# Substitutions in a minibinder against a BsuPI-related protein

The starting design is an 80-residue minibinder that lays its second and third helices across the strands of its target, a BsuPI-related putative proteinase inhibitor from Petroclostridium. All structures and binding outcomes here are computed, not measured.

Target sequence: MHVPKKYIKMTDLGAKPQYDAAMMEEGLYESLILNNYQFRRNSLLKILLVKVNLGCKEAELHYNTGQRYEFVIKDRMNTEKWKWSVGKEFVPIDESLALEVGKSKVYSALWRIPKDSEPGIYMLEGWNTAEQLKDKKLKVRFNVIP

Starting design: GYRFNVKTDGGALTEAQMAELIRQAREAMAKGPPKEEMLDMLQALIRIIVRNVSEEGREEESEALIDQVVALMREALARR

Predicted structure:
Amino acid sequence: MHVPKKYIKMTDLGAKPQYDAAMMEEGLYESLILNNYQFRRNSLLKILLVKVNLGCKEAELHYNTGQRYEFVIKDRMNTEKWKWSVGKEFVPIDESLALEVGKSKVYSALWRIPKDSEPGIYMLEGWNTAEQLKDKKLKVRFNVIP
Amino acid sequence: GYRFNVKTDGGALTEAQMAELIRQAREAMAKGPPKEEMLDMLQALIRIIVRNVSEEGREEESEALIDQVVALMREALARR
Repeated sequence: MHVPKKYIKMTDLGAKPQYDAAMMEEGLYESLILNNYQFRRNSLLKILLVKVNLGCKEAELHYNTGQRYEFVIKDRMNTEKWKWSVGKEFVPIDESLALEVGKSKVYSALWRIPKDSEPGIYMLEGWNTAEQLKDKKLKVRFNVIP
Repeated sequence: GYRFNVKTDGGALTEAQMAELIRQAREAMAKGPPKEEMLDMLQALIRIIVRNVSEEGREEESEALIDQVVALMREALARR
């Protein structure tokens, strides 16, 4: 019997390894997702932060600036190698944004892994900067190889 | 983790393959699985969607698909 190669393995995307993380707080479901769990140096790492209102009412999120999310990458020595906001400007304006019941918001960012990165395990931290969420950081580990 | 059977040639999902994924999700949720299983299913679907719609500037497209999956889940929960 010849099984077509196309039929295999979309279902295995739900299995380990660990290259996403999720949490829920008062009906807000957040997920931090990488495009891979292992990367060569000088390759492109893509980050997705997803927020979904799975609660019973509109979520009101309060922001002190125009910044909506943050990402930080640290090496195994806990040294910060990259922070998404560095070099960016945000309006210094308070704003409340609503996320309707059943609706989602997706944020993304890219990081080109430096050519001289030490191989090994790194930690990605990601969070929404709303006052209600800024202390609720999601963390994902990934591996850098030569 | 939750599993879906969608044929692929190893590339990004086509519109037809994405529609089949949503159809399988609808069927699975209609069976009334426990909430923990529905959340696992949601996470698996979110992962598939955002990776397949991962190009810069396509976040709104991902949002629309995620919203569809969430609507299916909420509909299934409301029937309990």

On helix 2, Leu42, Ile46 and Val50 cover a hydrophobic patch that includes target Tyr29, Ile33, Leu48 and Val50, while binder Arg47 forms a salt bridge with target Asp20. On helix 3, Glu59, Glu63 and Asp67 hydrogen-bond along the target strand from Ser104 to Ser108. Each mutant is built on the current lead, the best design so far, and compared with it.

## Arg51Lys + Glu63Leu

This mutant is predicted to diminish binding sharply. On helix 2, Arg51 lies against target Tyr19 and hydrogen-bonds to the backbone of target Leu34, whereas lysine only grazes target Asn35. Leucine at 63 still meets target Val106 but loses the glutamate's hydrogen bonds and its salt bridge to target Lys105. The binder shifts, and either substitution could be responsible.

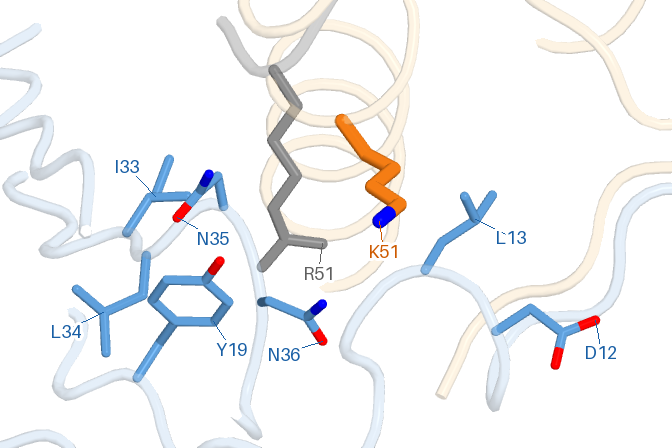
Arg51Lys near target Tyr19, Leu34 and Asn35, with the old side chain gray, the new one orange and target residues blue. Throughout, dashed lines are the polar contacts of just the one model drawn; only those that persist from model to model count as bonds in the text.

## Phe4Leu + Asp67Glu + Val70Leu

Predicted binding falls steeply, and the mutant has no reliable placement on the target. Binder Phe4 has no stable contact to lose. Asp67, however, hydrogen-bonds to target Ser104, and Val70 nestles against target Val52, Leu54 and Gly102. Both replacements are longer and may crowd this part of helix 3.

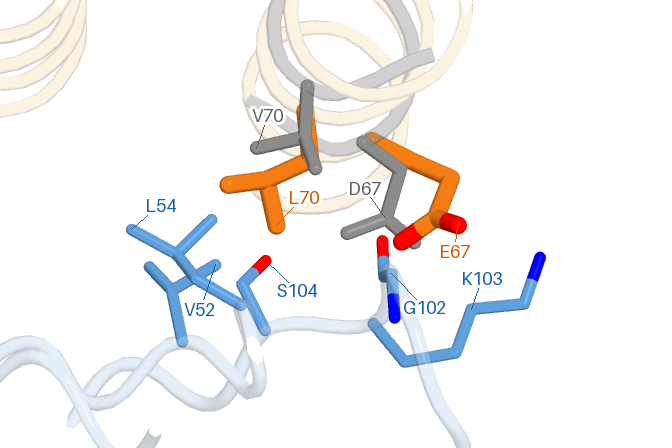
Asp67Glu and Val70Leu, overlaid on the lead's pose, near target Val52, Leu54 and Ser104.

## Glu55Gln + Glu63Phe + Arg74Asp

These substitutions are predicted to diminish binding greatly, leaving the pose uncertain. Binder Glu55 only brushes target Lys46, but the other changes remove more. Phenylalanine lacks the polar tip that Glu63 offers the target strand, and aspartate cannot donate Arg74's hydrogen bond to the backbone of target Gly55.

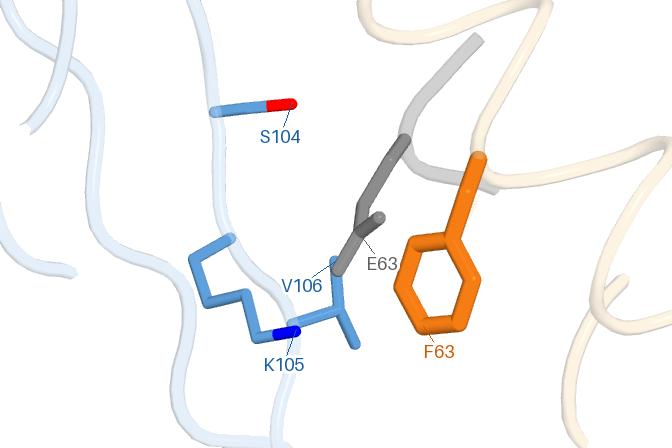
Glu63Phe, overlaid on the lead's pose, beside target Ser104, Lys105 and Val106.

## Phe4Leu + Met73Gly

The pair is predicted to diminish binding. Leu4, in a binder loop, gains packing and a backbone hydrogen bond with target Met10, but glycine at 73 gives up the methionine's contact with target Leu54. Glycine also tends to destabilize helices, so the cost to helix 3 may outweigh the gain.

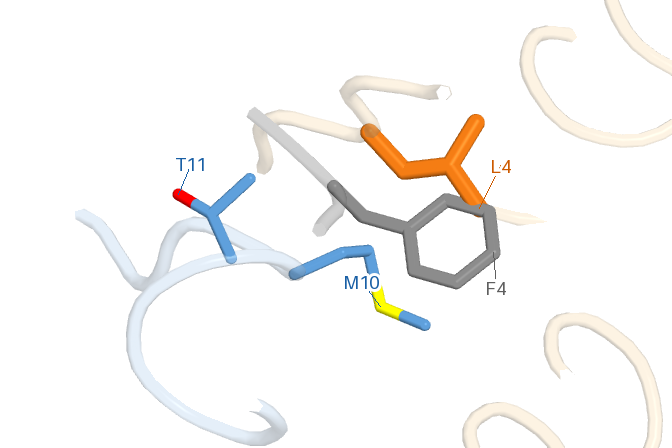
Phe4Leu beside target Met10 and Thr11.

## Asp9Asn + Asp67Asn

This mutant is predicted to boost binding and becomes the current lead. Binder position 9 has no lasting target contact either way, and Asn67 keeps the aspartate's contacts with target Lys103 and Ser104. The pose shifts: binder Ile49 reaches target Leu48 and binder Val50 reaches target Leu34 and Asn35, while binder Arg51 loses its hydrogen bond to target Leu34. Contacts at the substituted positions do not explain the gain.

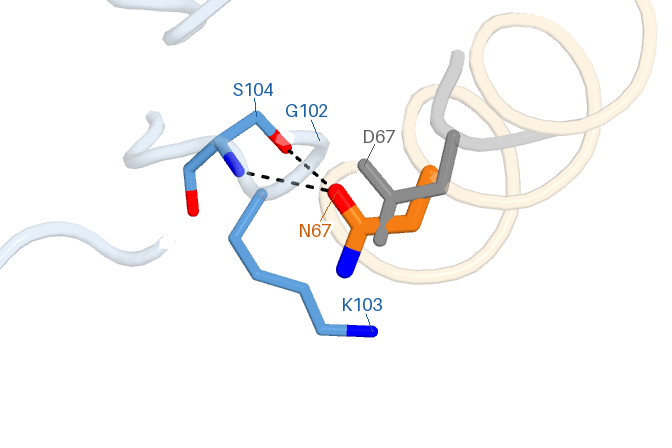
Asp67Asn beside target Gly102, Lys103 and Ser104.

## Gln43Tyr + Arg47Asn + Glu59Ile

Together these are predicted to diminish binding. Tyrosine at 43 rests against target Tyr29 but lacks the glutamine's hydrogen bonds to it and to target Ser31. Asparagine at 47 cannot keep the salt bridge to target Asp20, and isoleucine at 59 retains target Val106 while losing the hydrogen bonds to target Ser108. The binder moves, and its new hydrophobic contacts apparently fail to repay the polar losses.

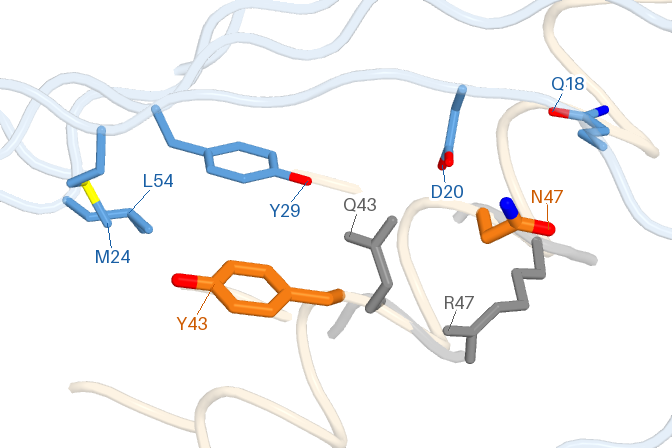
Gln43Tyr and Arg47Asn near target Asp20 and Tyr29, with the old binder overlaid on the new pose.

## Glu59Leu + Glu63Ala + Asn67Leu

A large loss of binding is predicted, with no dependable pose. In the lead, these helix 3 residues hydrogen-bond to target Ser108, Val106 and Ser104, respectively. Leucine and alanine side chains cannot do so, which probably leaves the strand's polar groups without partners.

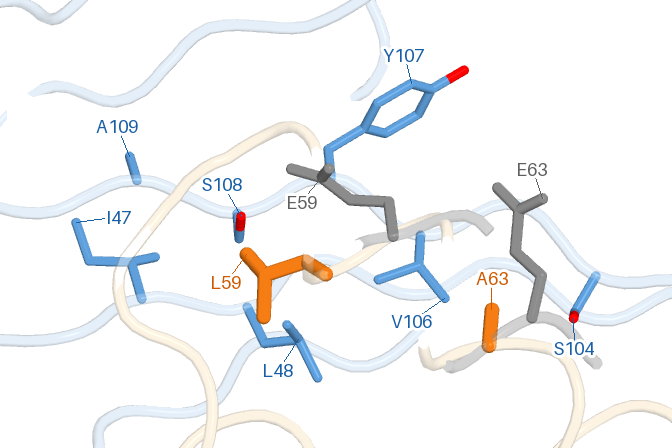
Glu59Leu and Glu63Ala, overlaid on the lead's pose, along target Ser104, Val106 and Ser108.

## Glu59Ala + Val70Phe

This combination is predicted to diminish binding. Alanine at 59 touches target Val106 but forfeits the hydrogen bonds to target Ser108. Phenylalanine at 70 keeps target Leu54 and Gly102 yet loses target Val52, perhaps because the ring cannot settle where valine does. Helix 2 also loses some contact with target Tyr29 and Ser31.

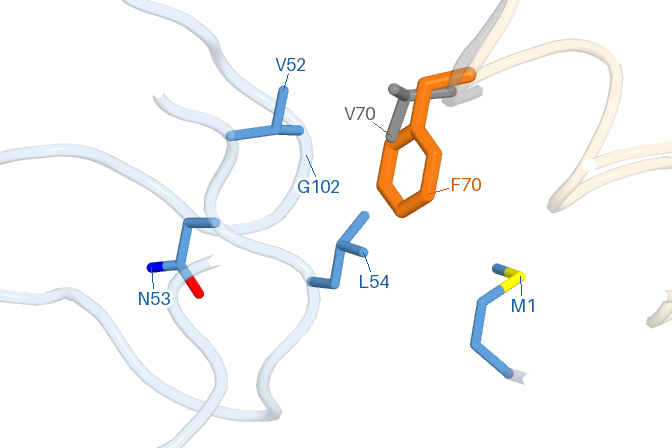
Val70Phe near target Val52, Leu54 and Gly102.

## Leu39Ser + Asn67Gln

The mutant is predicted to diminish binding severely, and its position becomes uncertain. Serine removes the hydrophobic bulk that binder Leu39 sets against target Tyr29. Glutamine keeps Asn67's amide but adds a carbon. Like the earlier glutamate, it may be too long for the hydrogen bonds to target Ser104, though neither is tested alone.

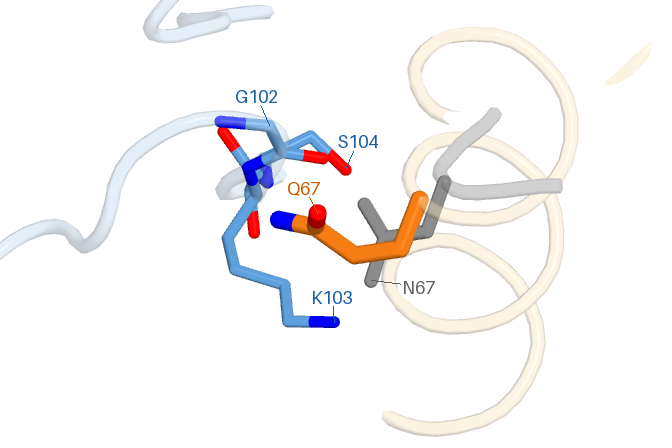
Asn67Gln, overlaid on the lead's pose, beside target Lys103 and Ser104.

## Gly1Arg + Lys35Phe + Ile46Glu

These changes are predicted to boost binding, and the mutant takes over as the current lead. Binder positions 1 and 35 previously had no persistent target contact. Arg1 now forms a salt bridge with target Asp20, despite the like charge of nearby target Lys9, and Phe35 lies against target Val3, Pro4 and Met24.

Glu46 preserves the isoleucine's packing with target Ile33 and Val50 and adds a hydrogen bond to target Ser31. Binder Gln43 releases that serine and bonds to target Tyr7 and Lys9, while binder Leu39 also reaches target Tyr7. The broader interface plausibly explains the gain, but no single substitution can be credited.

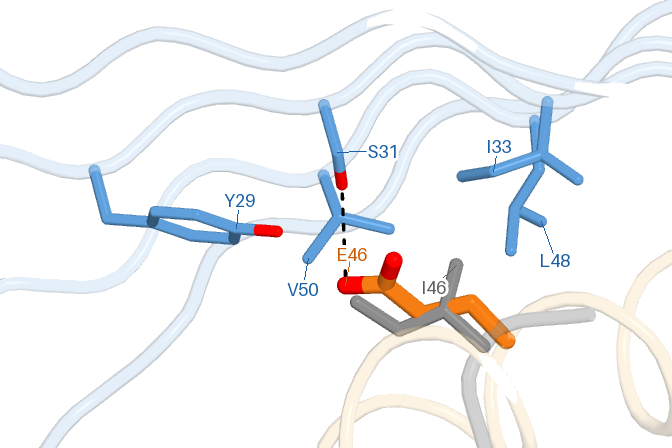
Ile46Glu among target Ser31, Ile33 and Val50.

## Met18Arg + Val50Ala + Arg51Glu

Predicted binding is essentially unchanged, so the lead stays. Position 18, on helix 1, makes no regular target contact. Alanine at 50 covers less than valine but retains target Ile33 and Leu48. Glutamate at 51 keeps the arginine's contact with target Asn35 and its backbone hydrogen bond to target Lys46, suggesting that positive charge is dispensable here in this pose.

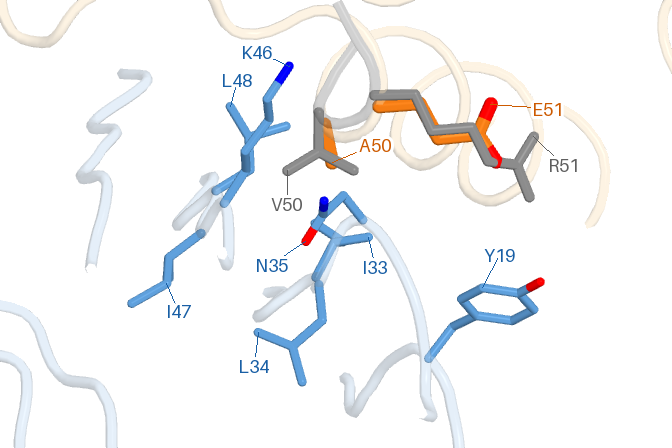
Val50Ala and Arg51Glu near target Ile33, Asn35, Lys46 and Leu48.

## Glu46Asn + Leu77Asp

This pair is predicted to leave binding about level and is not kept. Asparagine at 46 touches target Ile33 and Leu48 but drops the hydrogen bond to target Ser31, which binder Gln43 reclaims while releasing target Tyr7 and Lys9. Where Leu77 only skims the target's N-terminus, aspartate meets target Met1 and hydrogen-bonds to the backbone of target His2. Gains and losses may cancel.

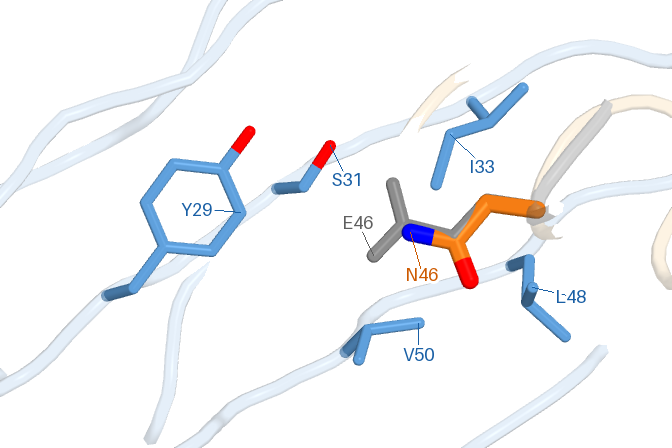
Glu46Asn near target Ser31, Ile33 and Leu48.

## Arg47Tyr + Val70Met

These substitutions are predicted to diminish binding substantially. Tyrosine at 47 lies against target Pro17, Tyr19 and Ile33 but gives up the salt bridge to target Asp20. Methionine at 70 keeps target Val52 and Leu54 while losing target Gly102. The binder shifts, and its contacts with target Met24 and Tyr7 suffer, so either change may pull helix 2 out of place.

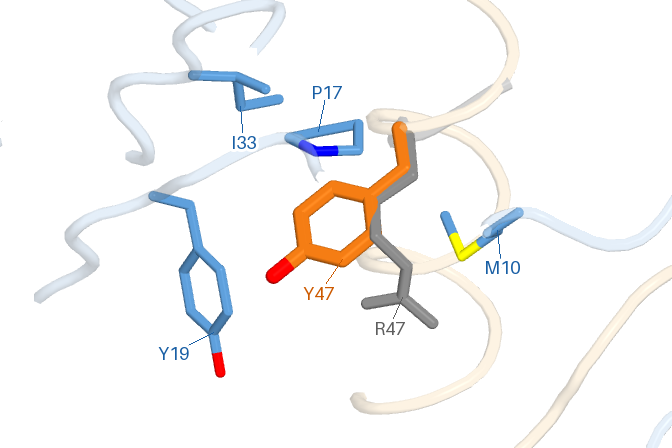
Arg47Tyr near target Pro17, Tyr19 and Ile33, with the old binder overlaid on the new pose.

## Tyr2Phe + Asn67Asp

No real change in binding is predicted, and the lead stands. Binder position 2 remains without a stable target contact, and aspartate at 67 reproduces the asparagine's contacts with target Lys103 and Ser104. Length and hydrogen bonding seem to matter more here than charge, which cautions against crediting the earlier gain to Asp67Asn alone.

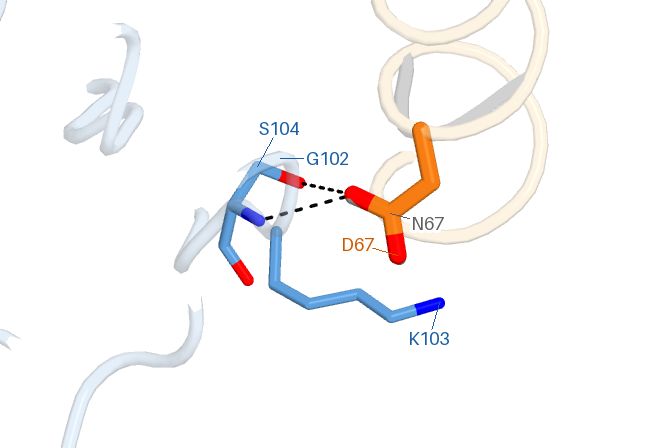
Asn67Asp beside target Gly102, Lys103 and Ser104.

## Phe35Asn + Glu56Asn

The mutant is predicted to diminish binding markedly and has no trustworthy pose. Asparagine at 35 removes the ring that covers target Val3, Pro4 and Met24. In the loop after helix 2, Glu56 leans on and hydrogen-bonds to target Trp84, which the shorter asparagine may not reach. Earlier leads dock without Phe35, so losing the ring may not be the whole explanation.

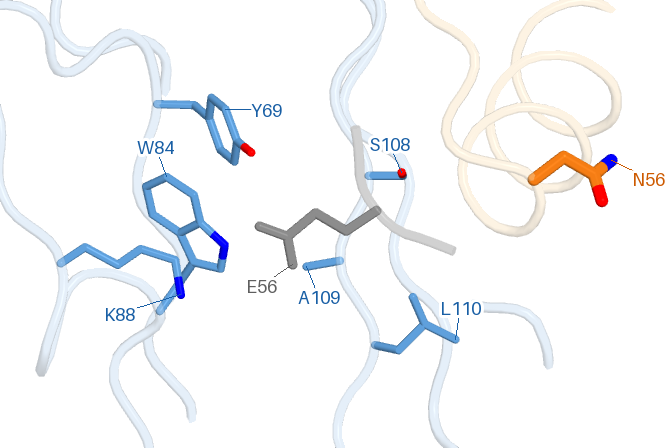
Glu56Asn, overlaid on the lead's pose, near target Trp84 and Lys88.

## Glu46Trp + Glu59Arg + Leu77Val

Predicted binding drops heavily, again without a credible placement. Tryptophan may be too bulky for the site by target Ser31 and Ile33, which accommodates isoleucine, glutamate and asparagine. Arginine at 59 replaces the acceptor group facing target Ser108 with a longer, positive donor. Binder Leu77 has little contact to lose.

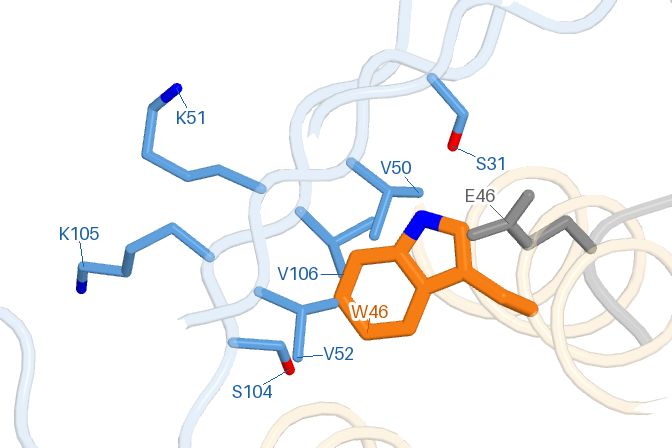
Glu46Trp, overlaid on the lead's pose, near target Ser31, Val50 and Val52.

## Val50Ala + Arg51Glu + Asn52Ser

Binding is predicted to stay much the same, and the lead is retained. Alanine at 50 now touches only target Ile33, glutamate at 51 again preserves the contacts with target Asn35 and Lys46, and binder position 52 has no consistent partner before or after. Binder Glu63 gains a salt bridge to target Lys105, while binder Gly10 loses a backbone hydrogen bond to target Lys46. This end of helix 2 appears fairly tolerant.

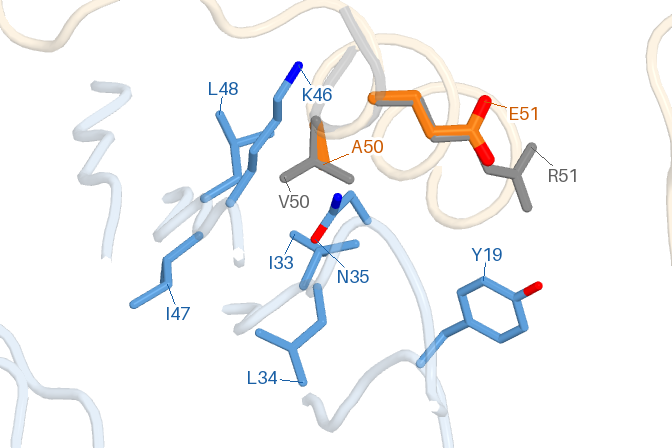
Val50Ala and Arg51Glu beside target Ile33, Asn35 and Lys46.

## The final design

The best design carries Asp9Asn + Asp67Asn and Gly1Arg + Lys35Phe + Ile46Glu. It is predicted to bind far better than the starting design, with a confidently modelled interface.

Final design: RYRFNVKTNGGALTEAQMAELIRQAREAMAKGPPFEEMLDMLQALERIIVRNVSEEGREEESEALINQVVALMREALARR

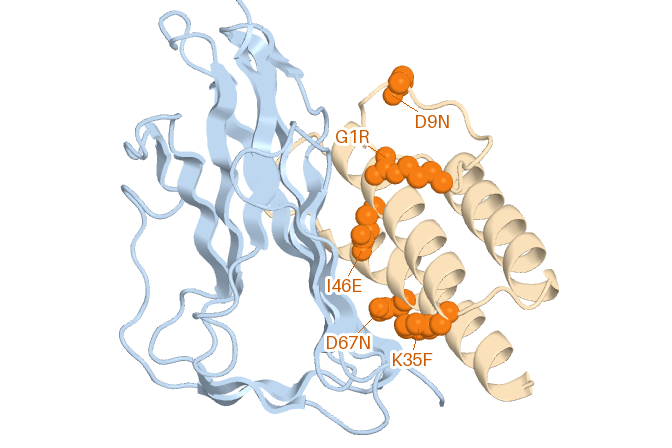
The final complex, with the target pale blue, the binder pale orange and side chains that differ from the start as orange spheres.

## What this target wants

Because every mutant combines substitutions, preferences at individual positions remain inferences. On helix 3, the predictions favor hydrogen-bonding side chains along the target strand from Ser104 to Ser108: glutamate at binder positions 59 and 63, and a short asparagine or aspartate at 67. They also favor a compact valine at 70, against target Val52, Leu54 and Gly102.

On helix 2, they favor hydrophobic residues at 35, 39 and 42 over target Val3, Pro4, Tyr7, Met24 and Tyr29, with glutamine at 43 for hydrogen bonding and a medium-sized residue at 46. Arginines at binder positions 1 and 47 pair with target Asp20, and binder Glu56 engages target Trp84. Positions 50 and 51 tolerate alanine and glutamate together.

The predictions argue against nonpolar replacements at 59, 63 and 67, longer side chains at 67 and 70, tryptophan at 46, glycine at 73 and giving up the salt bridge from 47.